Shaping a minibinder against a Nitrospira GST domain

The binder covers a patch of loops and adjoining helical turns, where exposed aromatic rings lie among charged side chains. This surface belongs to a GST N-terminal domain-containing protein from an unclassified Nitrospira, and the sequence shown may be just one domain of it.

Target sequence: MALTFYHVRWCPDCAVVRDRLSELKLSYEDVVVPDFRPMRKQVYEVSGQYYVPVLKDGDTVLTETHDILAHLQTHYEKAQP

Starting binder, 73 residues: SERVERFMEENFGRVRALIREGRLPRGRIDAEVEAIYRELLKMASEEEARLLMRAFREEMLEYHAMIERARAQ

Every structure here, and every gain, loss or tie, is a computational estimate rather than a measurement.

The target presents Trp10, Pro34, Asp35 and Phe36 on loops, and Pro12, Arg37, Pro38, Met39 and Lys41 on helices. The binder meets them with its first and third helices. Each candidate carries swaps in the binder and is compared with the reference, the best design so far.

How does the candidate with E9H and F12E fare against the starting design?

Prediction: It fares far worse, with no reliable binding pose. In the reference, the binder's first-helix Glu9 hydrogen-bonds to the backbone of target Asp35 and Phe36, and its Phe12 rests against both. Histidine may miss those bonds, while glutamate replaces a nonpolar ring with a charge that Asp35 could repel.

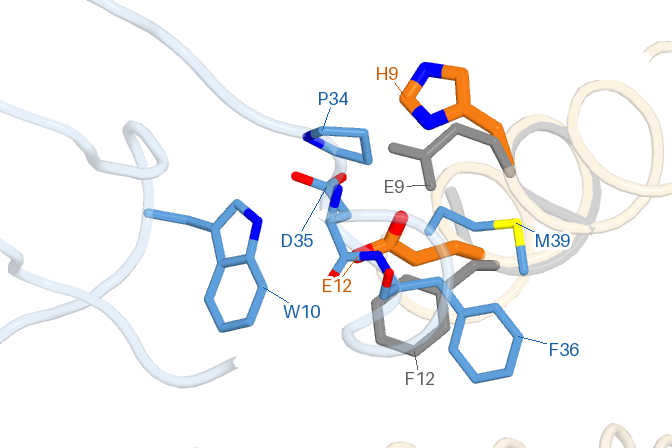
E9H and F12E, overlaid on the reference pose near target Trp10, Asp35 and Phe36, with old side chains gray, new ones orange and target residues blue. Here and below, any dashes link polar atoms that lie close in one sampled model; only those that persist from model to model count as bonds in the text.

With E5T and E59P, is binding tightened or loosened?

Prediction: Greatly loosened, by the look of it, and no dependable pose emerges. Binder Glu5, in the first helix, lies against target Met39 and forms a salt bridge with Lys41. Binder Glu59, in the third, hydrogen-bonds to the backbone of target Arg37. Threonine cannot keep the salt bridge, and proline offers no side-chain hydrogen bond and may kink the helix.

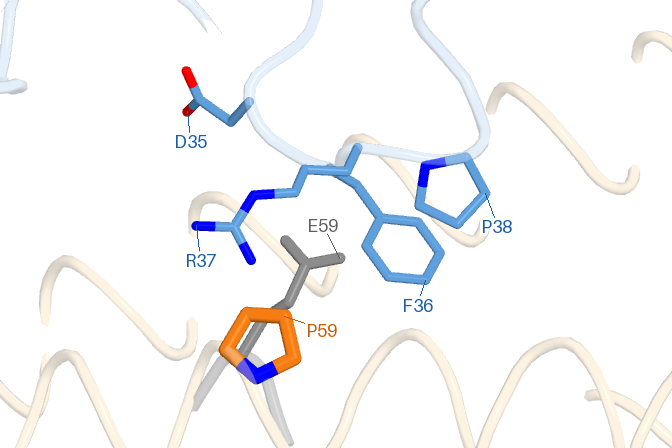
E59P, overlaid on the reference pose beside target Asp35, Phe36, Arg37 and Pro38.

If we introduce E9Y, L52D and E59I, should we expect the binder to improve?

Prediction: No, expect a steep decline, with the binder's placement uncertain. Both glutamates that bond to the target backbone are gone, replaced by a bulky ring and a hydrocarbon. The binder's third-helix Leu52 only grazes target Phe36, Pro38 and Met39, but aspartate may be unwelcome beside those nonpolar groups.

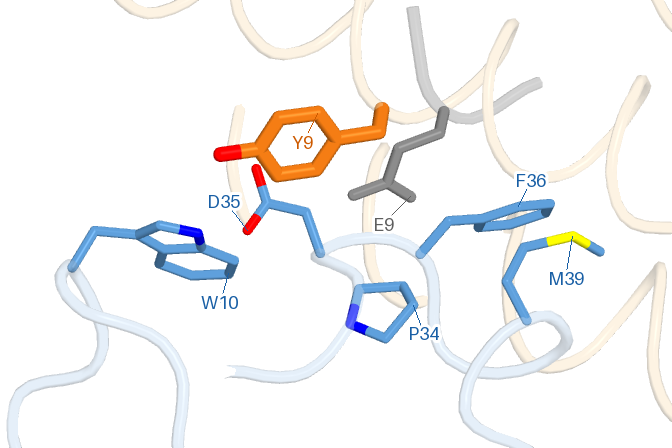
E9Y, overlaid on the reference pose near target Pro34, Asp35, Phe36 and Met39.

How does the R16D and F56K candidate compare with the reference?

Prediction: It fares much worse and finds no convincing pose. The binder's first-helix Arg16 lies against target Trp10 and pairs with Asp35, so aspartate shortens its reach and reverses its charge. The binder's third-helix Phe56 contacts target Phe36, where a charged lysine is probably a poor neighbor.

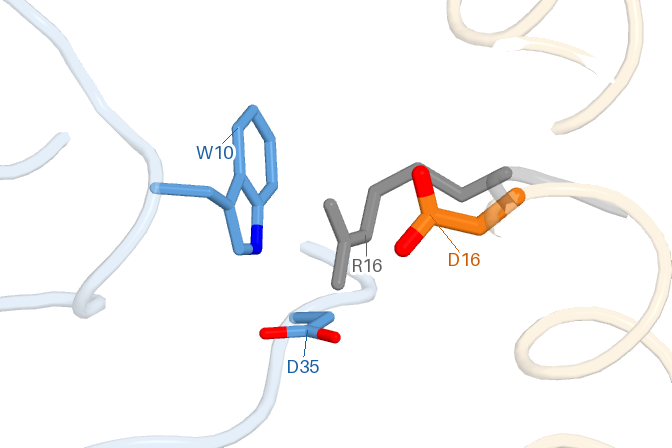
R16D, overlaid on the reference pose beside target Trp10 and Asp35.

Do E62R and Y63L tighten or loosen binding?

Prediction: They appear to loosen it sharply, leaving the pose unresolved. On the binder's third helix, Glu62 forms a salt bridge with target Arg37, and Tyr63 leans on target Trp10. Arginine would set positive against positive, and leucine offers the tryptophan less surface. Either could account for the loss.

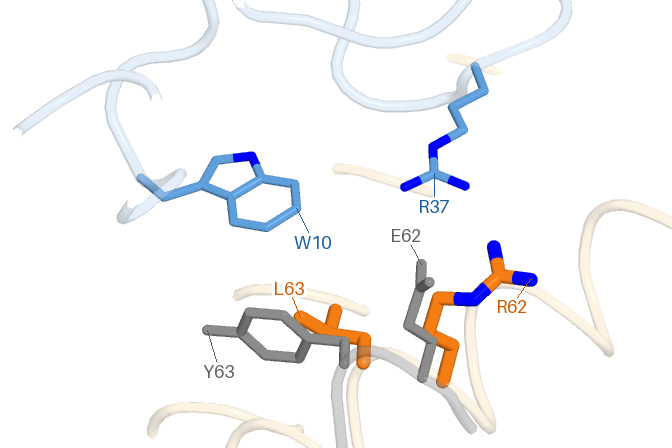
E62R and Y63L with target Trp10 and Arg37.

Should we expect an improvement from F56L and A70L?

Prediction: Yes, improvement is expected, and this candidate becomes the reference. Binder Leu56 contacts target Phe36 as the phenylalanine did. Elsewhere, binder Arg16 now packs against target Asp35, and binder Ala55 against Pro38, so the smaller leucine may let the surfaces settle together. Position 70, late in the third helix, has no lasting target contact before or after, though its swap may still contribute.

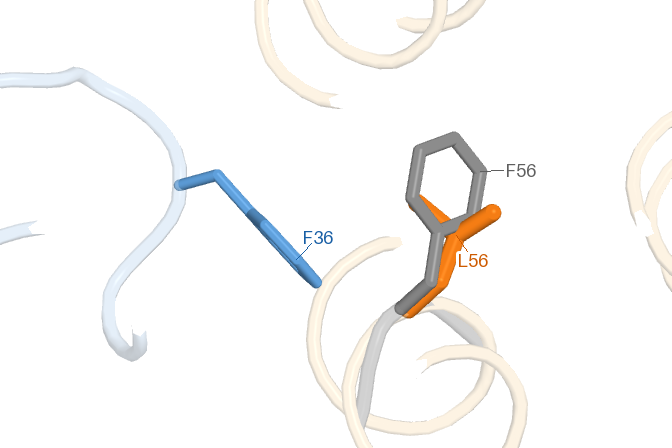
F56L beside target Phe36.

How does a candidate carrying E9V, R16S and E59D fare?

Prediction: It fares far worse, with no trustworthy pose. All three binder side chains get shorter. Valine cannot make Glu9's hydrogen bonds, and serine probably falls short of target Trp10 and Asp35. Aspartate keeps Glu59's charge but may not reach the backbone of target Arg37.

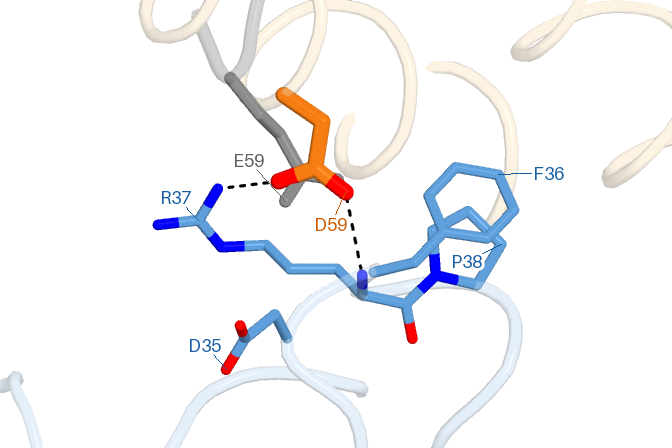
E59D near target Asp35, Phe36, Arg37 and Pro38.

With M8L and L56I, is binding tightened or loosened?

Prediction: Markedly loosened, it seems, and the binder has no clear placement. Its first-helix Met8 touches target Phe36 and Met39, and its Leu56 also touches Phe36. Both replacements remain nonpolar but branch closer to the backbone, which suggests that shape matters around this ring.

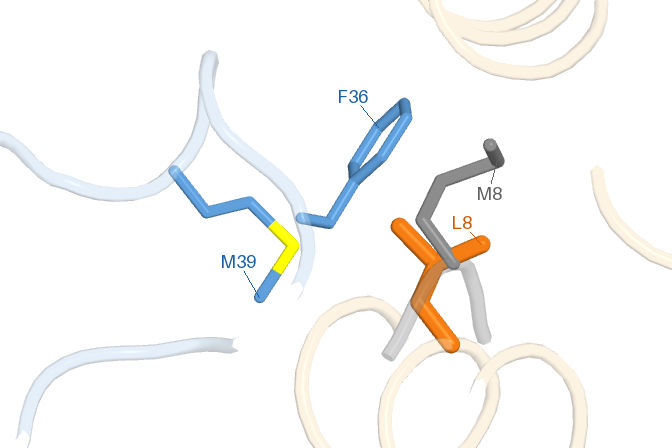
M8L beside target Phe36 and Met39.

If we introduce R16F and L52M, should the binder improve?

Prediction: No, expect a large decline and no settled pose. Phenylalanine gives up binder Arg16's salt bridge with target Asp35, and its rigid ring may fit poorly between that residue and Trp10. Binder Leu52 has only a glancing contact, so the old contacts say little about methionine there.

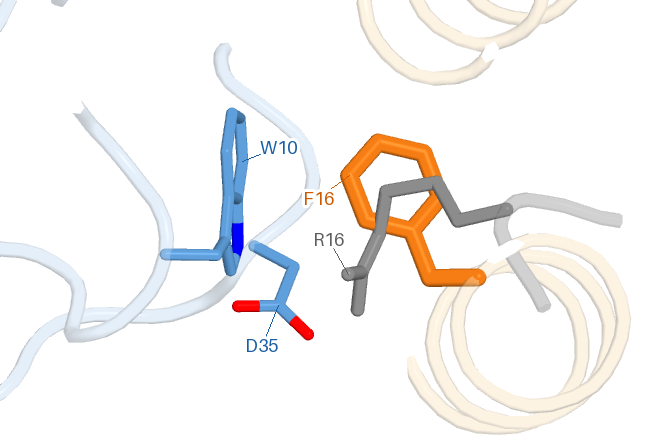
R16F beside target Trp10 and Asp35.

How does the candidate with A31D, E59Q and M60I compare?

Prediction: It fares better and takes over as the reference. Binder Gln59 keeps the contacts with target Phe36 and Arg37, including the backbone hydrogen bond, and adds a bond to the backbone of Asp35. A plausible reason is that an amide can donate hydrogen bonds as well as accept them, with the same reach as glutamate. Binder Phe12 also gains contact with target Trp10. Positions 31 and 60, in the second and third helices, make no sustained target contact, but the credit cannot be divided among the swaps.

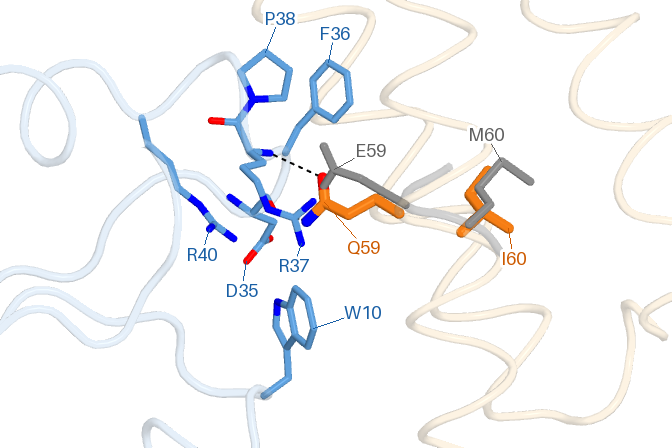
E59Q and M60I near target Trp10, Asp35, Phe36 and Arg37.

Is binding tightened or loosened by E9Q and F12N?

Prediction: Greatly loosened, apparently, with no credible pose. Binder Phe12 spans target Trp10, Asp35 and Phe36 in the reference, a surface that small, polar asparagine is unlikely to cover. Glutamine removes the like-charge pairing of binder Glu9 with target Asp35, but may also disturb its backbone hydrogen bonds.

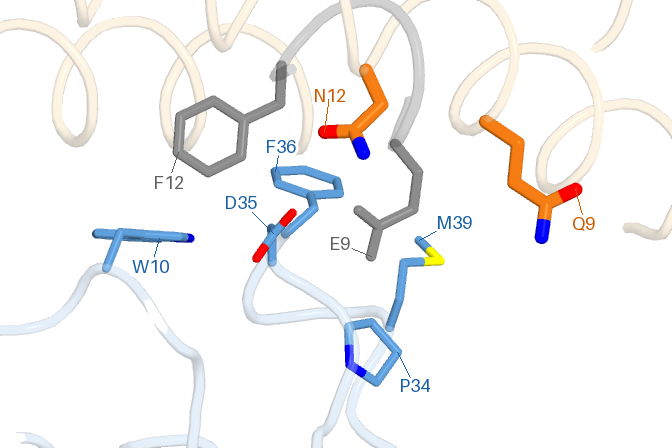
F12N and E9Q, overlaid on the reference pose near target Trp10, Asp35 and Phe36.

Should we expect M8Q and E9V to improve the binder?

Prediction: No, expect a severe decline, and the pose is again in doubt. Glutamine puts a polar tip where binder Met8 meets target Phe36, while valine removes the side-chain hydrogen bonds of binder Glu9. The first helix probably loses both kinds of hold on this loop.

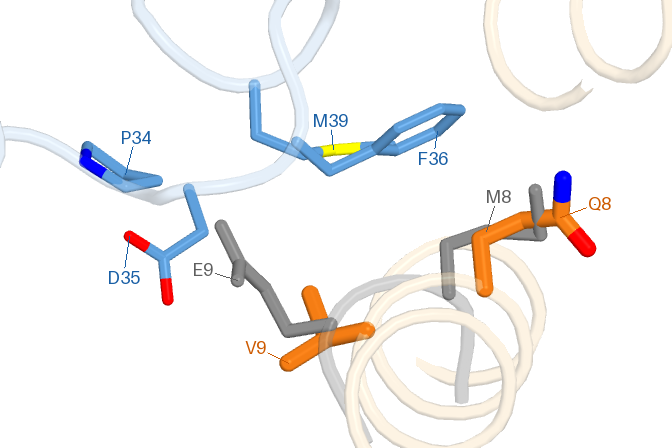
E9V and M8Q near target Pro34, Asp35, Phe36 and Met39.

How does the E9K and E62K candidate fare against the reference?

Prediction: It fares much worse and lacks a dependable pose. Lysine at binder position 9 might seem to suit target Asp35, but it cannot accept hydrogen bonds from the backbone as glutamate can. At position 62, lysine would turn the attraction to target Arg37 into repulsion.

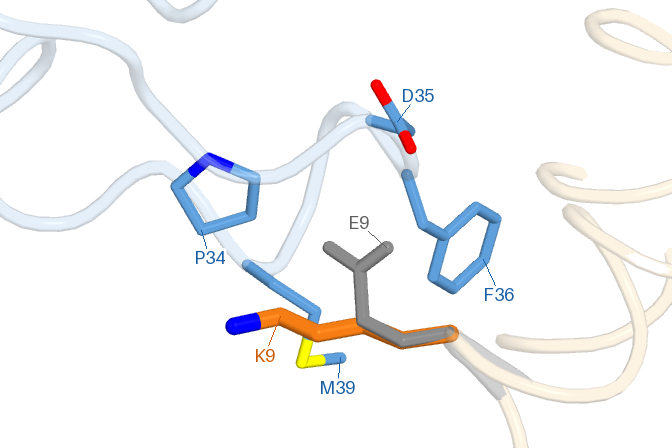
E9K, overlaid on the reference pose near target Pro34, Asp35, Phe36 and Met39.

With L56I and E62W, does binding tighten or loosen?

Prediction: It loosens a great deal, by the look of it. Binder Ile56 still touches target Phe36, and Trp62 lies against target Trp10 and Arg37. However, the salt bridge with Arg37 is gone, and binder Arg16 no longer packs against target Asp35. The added aromatic contact seems not to repay those losses, though isoleucine's shape may also be at fault.

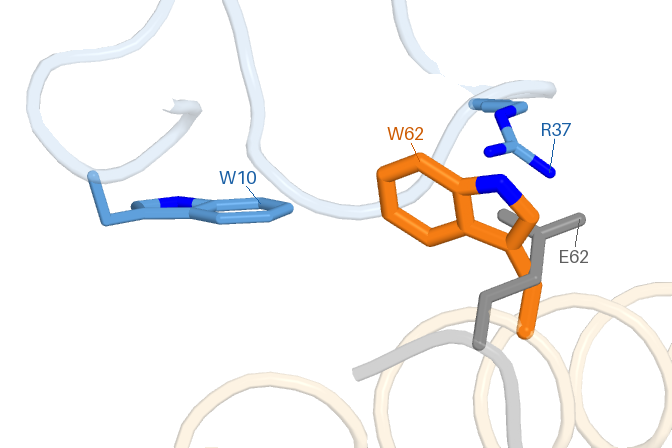
E62W beside target Trp10 and Arg37.

If we introduce E9Q, F12M and L56F, should we expect a better binder?

Prediction: No, expect a large decline. Binder Gln9 keeps the hydrogen bond to the backbone of target Phe36 and picks up Met39, but loses the bond to Asp35. Binder Met12 holds Asp35 and Phe36 without reaching Trp10. The restored Phe56 contacts target Phe36, as binder Leu52 now does. Packing is lost between binder Arg16 and target Asp35, Ala55 and Pro38, and Gln59 and Phe36, suggesting a poorer fit across the site.

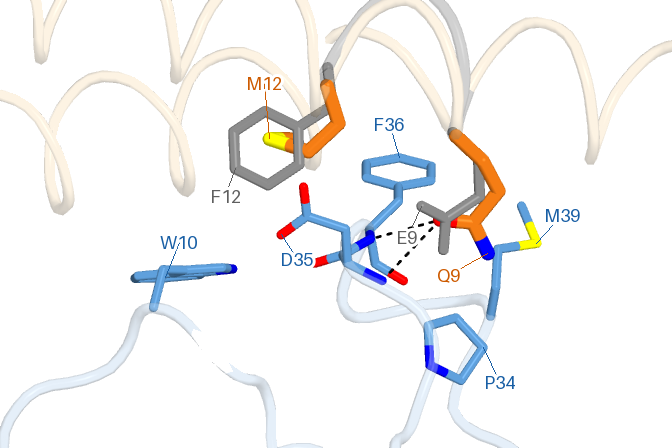
E9Q and F12M near target Trp10, Pro34, Asp35, Phe36 and Met39.

How does the candidate with R16M and L51E compare with the reference?

Prediction: It fares better and becomes the new reference. Binder Met16 lies against target Trp10 and Asp35 as arginine did, without the salt bridge, so a long, flexible side chain may matter more here than charge. Binder Phe12 loses its contact with Trp10, and third-helix position 51 has no regular target contact either way. The contacts alone do not explain the gain.

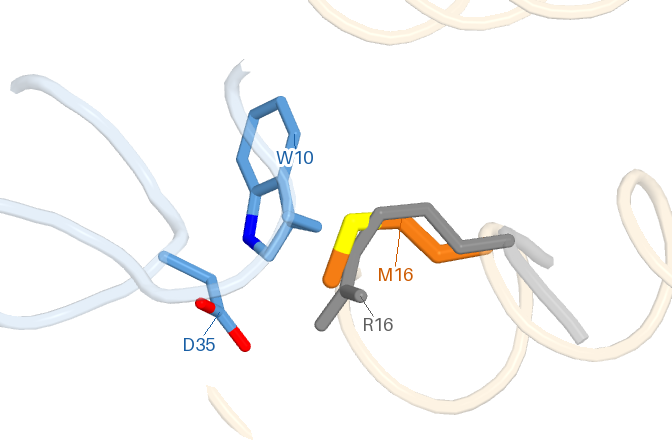
R16M beside target Trp10 and Asp35.

Do M16S and Y63A tighten or loosen binding?

Prediction: They seem to loosen it greatly. Binder Met16 and Tyr63 both rest on target Trp10, with Met16 also touching Asp35. Neither serine nor alanine keeps a stable contact with the target, so the tryptophan probably loses much of its cover.

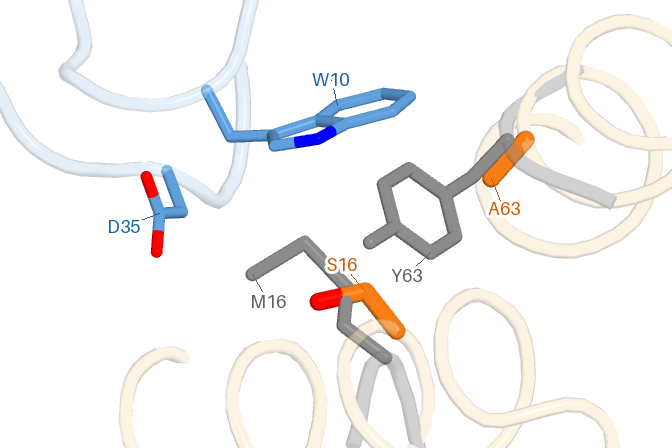
M16S and Y63A near target Trp10 and Asp35.

The best design overall is the R16M and L51E candidate, which also inherits F56L, A70L, A31D, E59Q and M60I. It is predicted to be far better than the start, with a confidently modelled interface.

Final binder: SERVERFMEENFGRVMALIREGRLPRGRIDDEVEAIYRELLKMASEEEARELMRALREQILEYHAMIERLRAQ

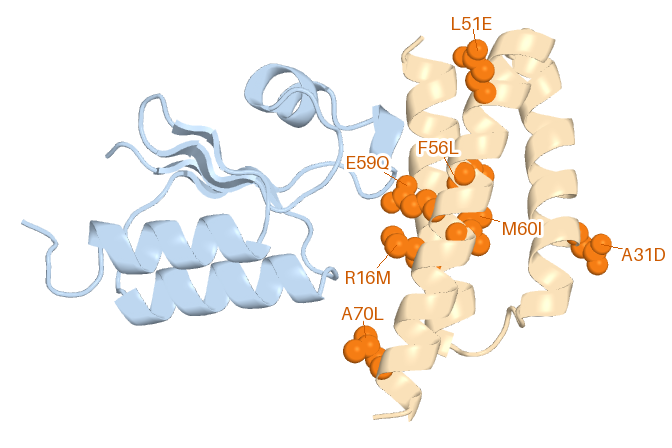
The whole final complex, with the target pale blue, the binder pale orange and side chains that differ from the start as orange spheres.

What does this target want from a binder? Because the swaps come in groups, each preference is an inference. Around target Phe36, the predictions favor a shaped nonpolar pocket of binder Met8, Phe12, Ala55 and Leu56. They favor hydrogen bonds to the backbone of target Asp35 through Arg37, made by Glu9 and Gln59. Every candidate that replaces Glu9 fares far worse, despite the like charge of nearby Asp35.

Beside target Trp10, the predictions favor a long, flexible residue such as Met16, with aromatic Tyr63 and with Met66, which also covers Pro12. They favor keeping Glu62 opposite target Arg37 and, on thinner evidence, Glu5 opposite Lys41. They disfavor polar groups or isoleucine in the Phe36 pocket, short side chains at positions 16, 59 and 63, proline within the third helix, and positive charge at positions 9 and 62.